Engineer: The surface this nanobody covers combines an acidic patch on a helix and a strand with loops rich in hydrophobic and basic side chains. It belongs to NADH-quinone oxidoreductase subunit C from Planctomycetota.

The target sequence is: MPANYFVPLQQKFGDAVRVEEFRDNLRVIVTAEKIYAVLTTLKDQFGFNMLADLAGIDYLGYPDATDRFAVVYVLMNANTAERIFVKTYVNDPDPELPTVTNLWRGADWMEREVFDMFGITFPGHPDLRRILMPTEFTSFPLRKDYPLRGSGERHNFEKLTRAEG

The starting nanobody is: QVQLVESGGGLVQAGGSLRLSCAASGRTSSIDAMAWFRQAPGKEREFVAAVFWRGRTYYADSVKGRFTISRDNAKNTVFLQMNSLKPEDTAVYYCAAADRERGRGLSDGDGYWGQGTQVTVSS

In silico complex, binder last:
């Protein structure tokens, strides 16, 4: 069942916003250039005050995929328990999305997780650093081309120079 | 303030299985993520698998489908079930942990590492 936010979002953002149904769930698909504005609208005008999850996807090798990566934001209205899934796509060579740490403080660690594992950057993040991968690692383990692109491959981040062990 | 102790390593024949354990003790309430890395002689340390506090798991492509990471939050223990082992899995396996509340991870040089456990897979 469509929620009261969908028609206003499409009226405001036009073709930048569409809906896809997957099984029994709706996903709001948003262009990368409008993602911050759409998320802000969902938070400020429709009460989605909680970021329940933020996850990356690498589509390399998927049949029919036209994009390399996606990020899915799972939002919740803590007062009504309503959930919404918002998805945006980003691509090589410099996959980036604006940080949402100014919208939800919980995004801090979640964006670092996605950065650490996929190499998607979040401009504006107060301290975008890797969590589990040592600084000398220049590759991203969840990119499907990780073993083929080890050290010496071009990537989206500065070259790491500190040795780990 | 966090100590990590690995166990479960050993010698196993190719095609066999091992289960590694890593127990965290001390001030463990803010550990967000735990991971396994490995280092073979003459090679750089490489990522194997991770589990984050929300339960999401990640695997290196070289082990996906053969290894399973899991976490017992009640005991602050992470496990690595290693099936269909190959000689190229031979390495010292290290447990690592990152502390979310301090905003620090392994990249800061202040992350928590275990001493490692040897896994040897004979052909």
């Amino acid at each position: 069942m469509p929620a009261n936010y969908f028609v206003p979002l499409q009226q405001k953002f036009g073709d930048a916003v569409r809906v896809e149904e997957f099984r029994d769930n709706l996903r709001v698909i948003v262009t990368a250039e409008k993602i911050y504005a759409v998320l802000t609208t969902l938070k400020d005008q429709f009460g989605f005050n909680m970021l329940a999850d933020l996850a990356g996807i690498d589509y390399l090798g998927y049949p029919d995929a036209t994009d390399r990566f996606a990020v899915v934001y799972v939002l919740m209205n803590a007062n009504t328990a309503e959930r919404i899934f918002v998805k945006t796509y980003v691509n090589d060579p410099d996959p980036e999305l604006p940080t949402v740490t100014n919208l939800w403080r919980g995004a801090d660690w979640m964006e670092r997780e996605v950065f650490d594992m996929f190499g998607i950057t979040f401009p504006g993040h107060p301290d975008l650093r890797r969590i589990l991968m040592p600084t000398e690692f220049t590759s991203f383990p969840l990119r499907k081309d990780y073993p083929l692109r080890g050290s010496g491959e071009r990537h989206n981040f500065e070259k790491l120079t500190r040795a780990e062990g | 303030q966090v100590q990590l102790v690995e166990s479960g390593g050993g010698l196993v024949q190719a095609g066999g299985s091992l289960r590694l354990s890593c127990a965290a003790s001390g001030r463990t309430s803010s550990i967000d993520a735990m991971a396994w890395f490995r280092q073979a002689p003459g090679k750089e340390r490489e990522f194997v698998a991770a589990v984050f506090w929300r339960g999401r798991t990640y695997y290196a492509d070289s082990v996906k489908g053969r290894f399973t990471i899991s976490r017992d939050n009640a005991k602050n223990t992470v496990f690595l079930q290693m099936n269909s082992l190959k000689p190229e899995d031979t390495a010292v396996y290290y447990c690592a942990a990152a502390d979310r509340e301090r905003g620090r991870g392994l990249s800061d040089g202040d992350g928590y590492w275990g001493q490692g456990t040897q896994v040897t897979v004979s052909s």

Analyst: Every structure and every statement about binding here comes from computation, with no experiment behind it. Residues are numbered sequentially along each chain, not by an antibody scheme. Each variant is compared with the reference, meaning the best design so far.

Engineer: In the binder's CDR2, F52 rests against target E113, I131 and L132. What does F52→R do?

Analyst: Predicted affinity falls sharply, and the model finds no reliable placement for the binder. A charged side chain is probably a poor substitute for a ring covering the hydrophobic I131 and L132, even with a glutamate nearby.

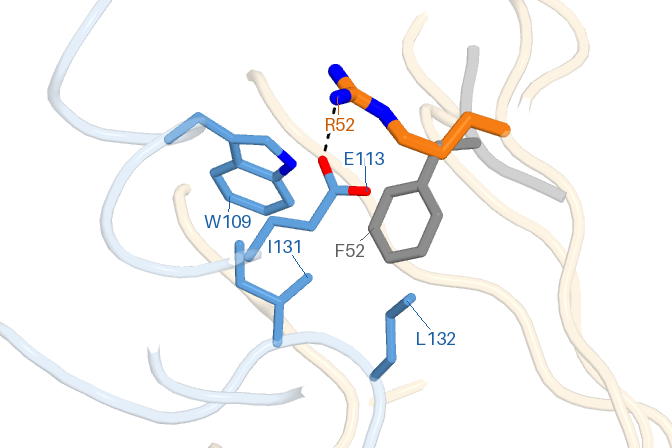
F52→R beside target W109, E113, I131 and L132, with the old side chain gray, the new one orange and target residues blue. Each close-up shows one of several predicted models, with close polar atoms joined by dashes; the text follows the consensus of the predictions, so the two can differ.

Engineer: Binder A35, in CDR1, also touches target L132. What about A35→L?

Analyst: That variant is predicted to bind more weakly. Its position on the target is uncertain, but a likely reason is that alanine's methyl group already fills the space beside L132.

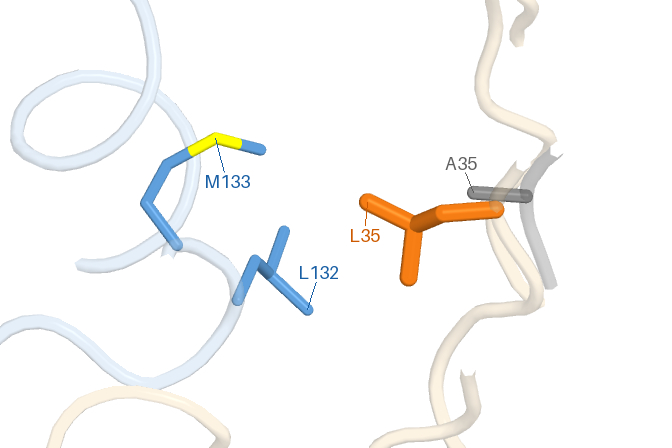
A35→L with target L132 and M133.

Engineer: Y58 in CDR2 hydrogen-bonds to target E113 and lies against it, M117 and L142. How does Y58→K fare?

Analyst: It is far less likely to bind, by the model, and no dependable complex emerges. Lysine could in principle pair with E113, but it presumably cannot replace a ring that covers hydrophobic surface while holding a hydroxyl in place.

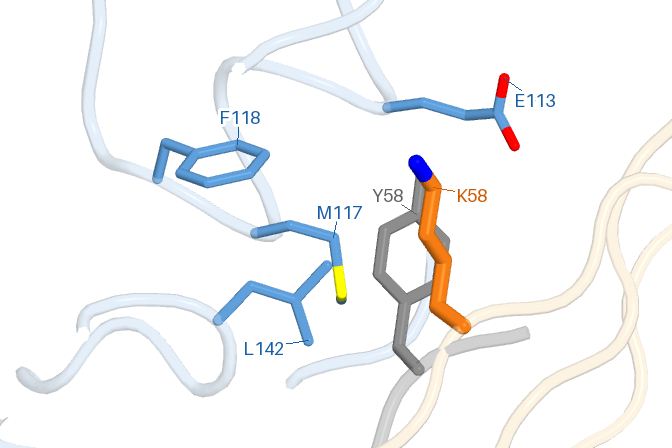
Y58→K with target E113, M117, F118 and L142.

Engineer: Nearby, binder R56 forms salt bridges with target D53 and E113, hydrogen-bonds to the L54 backbone and touches A55. What happens with R56→K?

Analyst: Predicted binding is improved, so this becomes the reference. Lysine keeps the salt bridges and the hydrogen bond, though not the A55 contact. The binder shifts: its framework F47 now packs against target Y146 and makes a backbone hydrogen bond to it, and its R100 backbone bonds to target R112. Meanwhile, binder L106 and S107 lose their bonds to target I131 and R130. The shorter cation may satisfy the acidic patch while letting the binder settle differently.

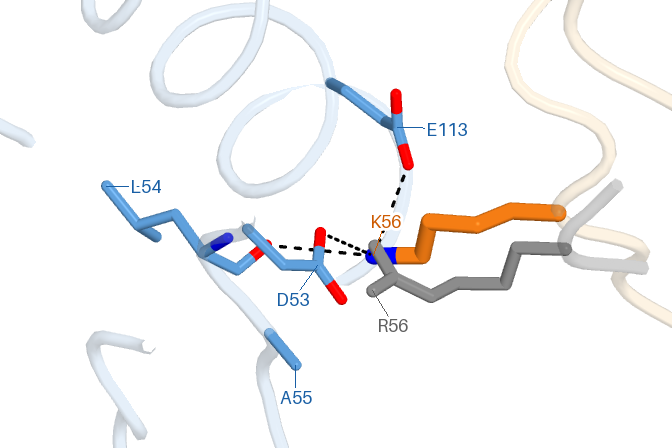
R56→K with target D53, L54, A55 and E113.

Engineer: S107 in CDR3 now only grazes target E136. What comes of S107→K?

Analyst: Predicted binding is essentially unchanged, and the mutation is not kept. The lysine just brushes target T135 and forms no salt bridge with E136. The binder moves, losing the packing of its D32 on target W109, its R54 salt bridge to D53 and its R100 bond to R112. The contacts don't explain why those losses cost so little.

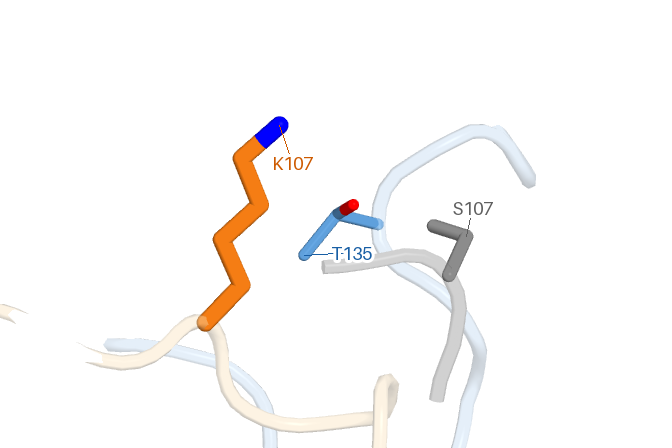
S107→K near target T135, with the old binder laid onto the new pose.

Engineer: R54 in CDR2 forms salt bridges with target D53 and E113 and leans on M110. And R54→N?

Analyst: The variant is predicted to bind much worse, with no trustworthy arrangement of the two chains. Asparagine is short and neutral, so it likely lacks both the reach and the charge for this acidic patch.

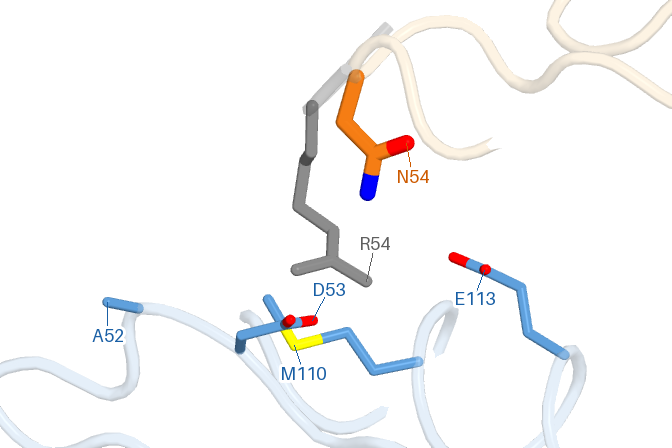
R54→N with target A52, D53, M110 and E113.

Engineer: Back at binder S107, with its glancing contact to target E136, what does S107→Y give?

Analyst: A large fall in predicted affinity. The tyrosine lies against target R129, R130 and T135, but the binder shifts and its R100 loses the backbone bond to target R112. Lysine loses that bond too at little cost, so the trouble may instead lie in accommodating a rigid ring. Added contacts need not mean a better design.

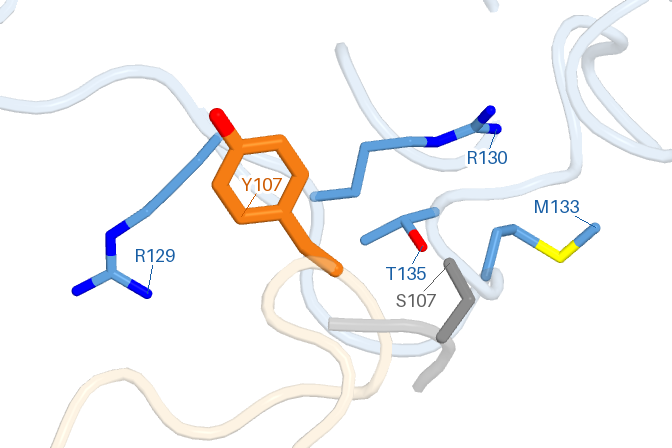
S107→Y with target R129, R130, M133 and T135, the old binder laid onto the new pose.

Engineer: And S107→F, replacing the same serine beside target E136?

Analyst: Predicted binding is greatly reduced, and the model cannot place the binder with confidence. Since phenylalanine has no hydroxyl, the bulky ring it shares with tyrosine is the likelier cause.

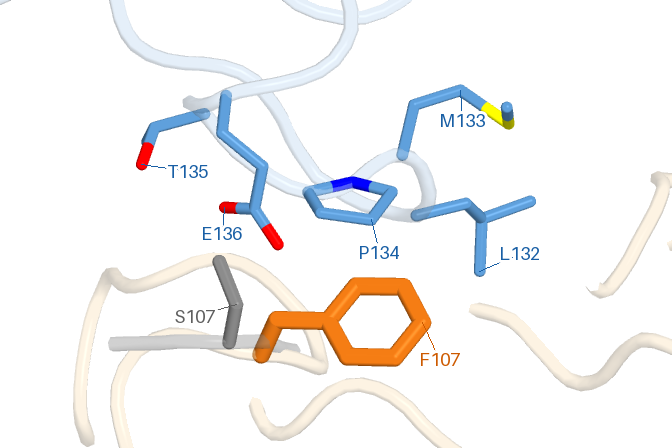
S107→F beside the target stretch from L132 to E136.

Engineer: R100 in CDR3 rests on target W109, and its backbone bonds to R112. How does R100→N compare?

Analyst: It is predicted to bind worse. Asparagine still touches W109 and hydrogen-bonds to R112, and a shift brings binder E46 against target Y146. These contacts don't readily explain the decline, though the longer arginine may cover the tryptophan better.

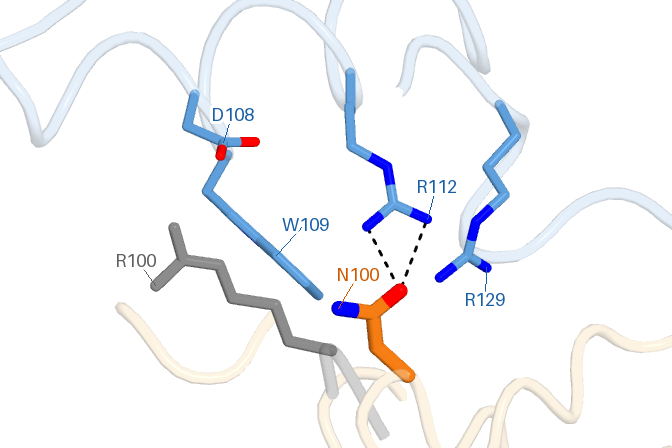
R100→N with target D108, W109, R112 and R129.

Engineer: What about Y58→W, at the binder tyrosine that bonds to target E113 and covers M117 and L142?

Analyst: By the model, binding becomes much less likely, and the geometry of the complex is unresolved. Being aromatic is apparently not enough: tryptophan is larger and cannot put a hydrogen-bond donor where tyrosine does.

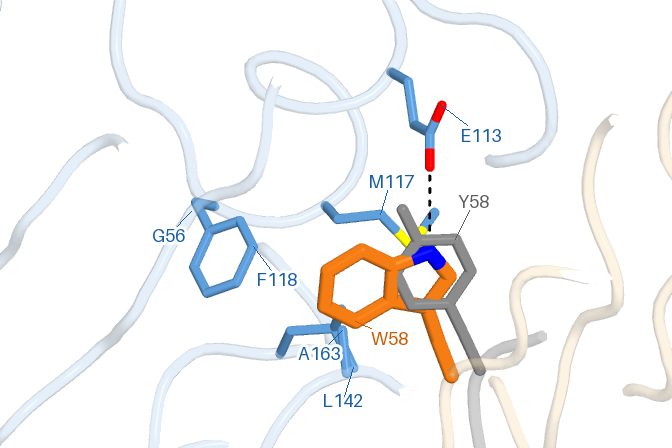
Y58→W with target E113, M117, F118 and L142.

Engineer: S107→E puts an acid where the binder's serine skims target E136. What follows?

Analyst: Predicted affinity stays about level, so the reference keeps serine. The glutamate makes no lasting contact with the target. This position seems to tolerate flexible side chains of either charge, perhaps because they can turn toward solvent.

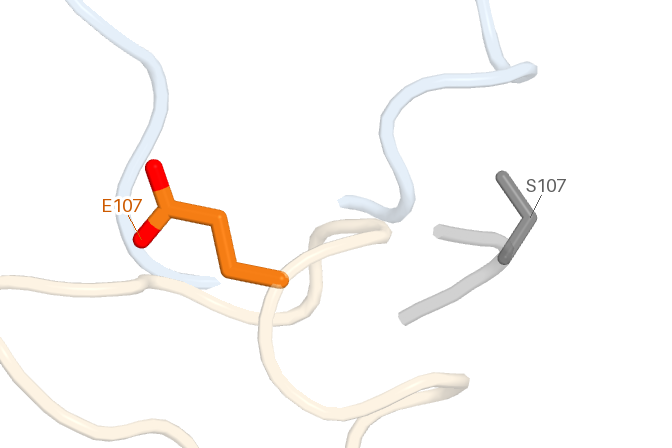
S107→E, with the old binder laid onto the new pose and no target residue close enough to draw.

Engineer: R104 in CDR3 makes a backbone-to-backbone hydrogen bond with target R130. What does R104→P do?

Analyst: This variant is predicted to bind more tightly and becomes the reference, now carrying R56→K/R104→P. Proline gives up that bond and only lightly touches the target from I131 to T135. Elsewhere, binder G105 gains a backbone bond with target I131, binder L106 meets target R129, and binder F47 reaches target M117. Proline restricts the backbone, so it may favor a loop shape that presents its neighbors better.

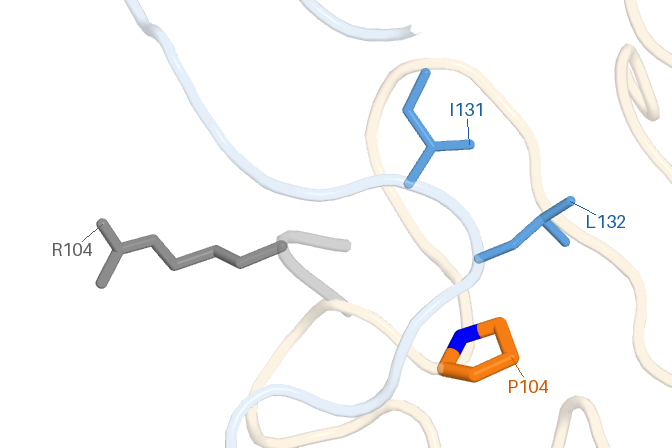
R104→P with target I131 and L132, the old binder laid onto the new pose.

Engineer: On that reference, binder Y58 still bonds to target E113 and contacts M117 and L142. How does Y58→L turn out?

Analyst: Predicted affinity falls steeply. Leucine keeps M117 and L142 but loses E113 entirely. The binder shifts, its F47 and F52 come away from target M117, and F52 picks up target W109. Taken with lysine and tryptophan, this suggests that the site needs tyrosine's combination of shape and hydroxyl.

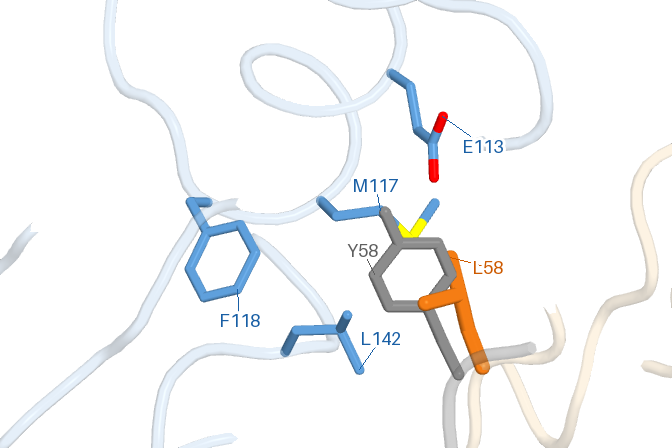
Y58→L with target E113, M117, F118 and L142.

Engineer: What of A35→M, where the binder's alanine meets target L132?

Analyst: It is predicted to bind far more weakly, with no convincing docked structure. Methionine is more flexible than leucine, yet neither is tolerated, which points to a lack of room.

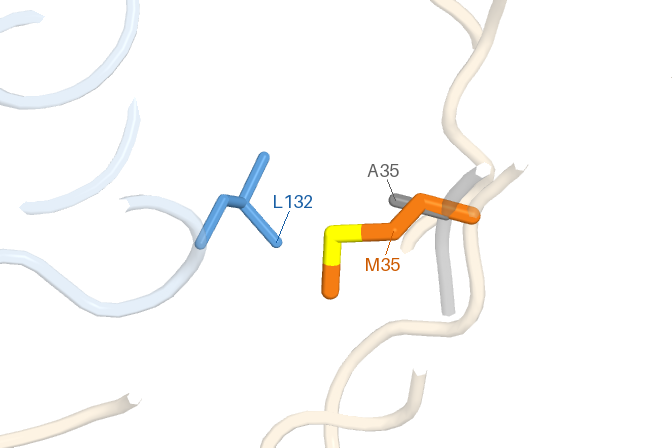
A35→M with target L132.

Engineer: G105 in CDR3 has that backbone hydrogen bond with target I131. What happens with G105→S?

Analyst: Predicted affinity rises, and the mutation joins the reference. Serine hydrogen-bonds to target E136 in place of the I131 bond. Binder L106 leaves target R129 and bonds to E136 through its backbone, while the binder's E101 backbone bonds to R129 and its A98 gains contact with target L132. The small hydroxyl plausibly anchors CDR3 to E136 and helps reorganize the loop.

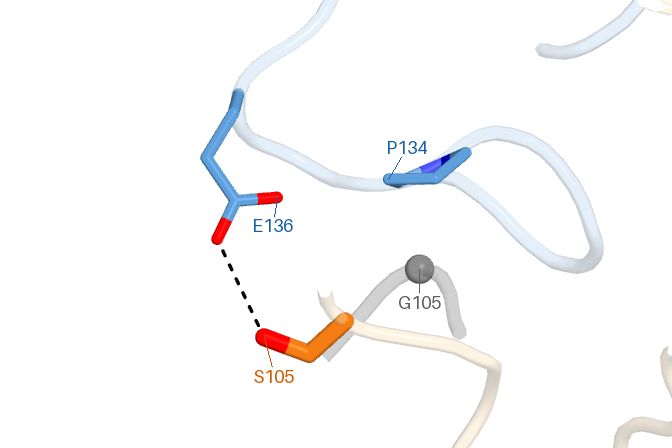
G105→S with target P134 and E136, the old binder laid onto the new pose.

Engineer: Which design comes out best overall?

Analyst: The one carrying R56→K/R104→P/G105→S. It is predicted to bind far better than the starting nanobody, and its interface is modelled with confidence.

Its sequence is: QVQLVESGGGLVQAGGSLRLSCAASGRTSSIDAMAWFRQAPGKEREFVAAVFWRGKTYYADSVKGRFTISRDNAKNTVFLQMNSLKPEDTAVYYCAAADRERGPSLSDGDGYWGQGTQVTVSS

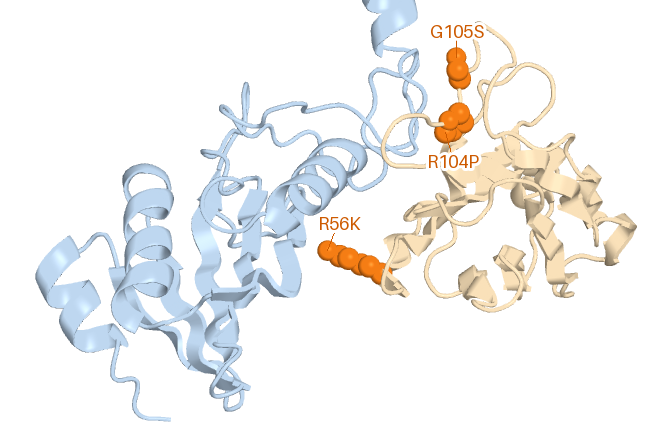
The whole final complex, with the target pale blue, the binder pale orange and the side chains of R56→K/R104→P/G105→S as orange spheres.

Engineer: So what does this target want from a binder?

Analyst: The predictions favor a CDR2 that brings positive charge to target D53 and E113, with lysine preferred over arginine at binder position 56. They also favor arginine over asparagine at 54, although R54 is not among the final design's modelled contacts. Over the hydrophobic surface, they favor binder F52 against target I131 and L132, a small alanine at 35 beside L132, and Y58 linking target E113 with M117 and L142. The binder's framework aromatics F37, F47 and W113 cover target M133, P134, P141 and Y146 between them, though no variant tests them.

In CDR3, the predictions favor arginine at 100 against target W109, proline at 104 by L132, and serine at 105 bonding to E136. Serine suffices at 107, where neither charge helps on the earlier loop. They disfavor larger side chains at 35, arginine at 52, asparagine at 54 or 100, lysine, tryptophan or leucine at 58, and aromatic rings at 107.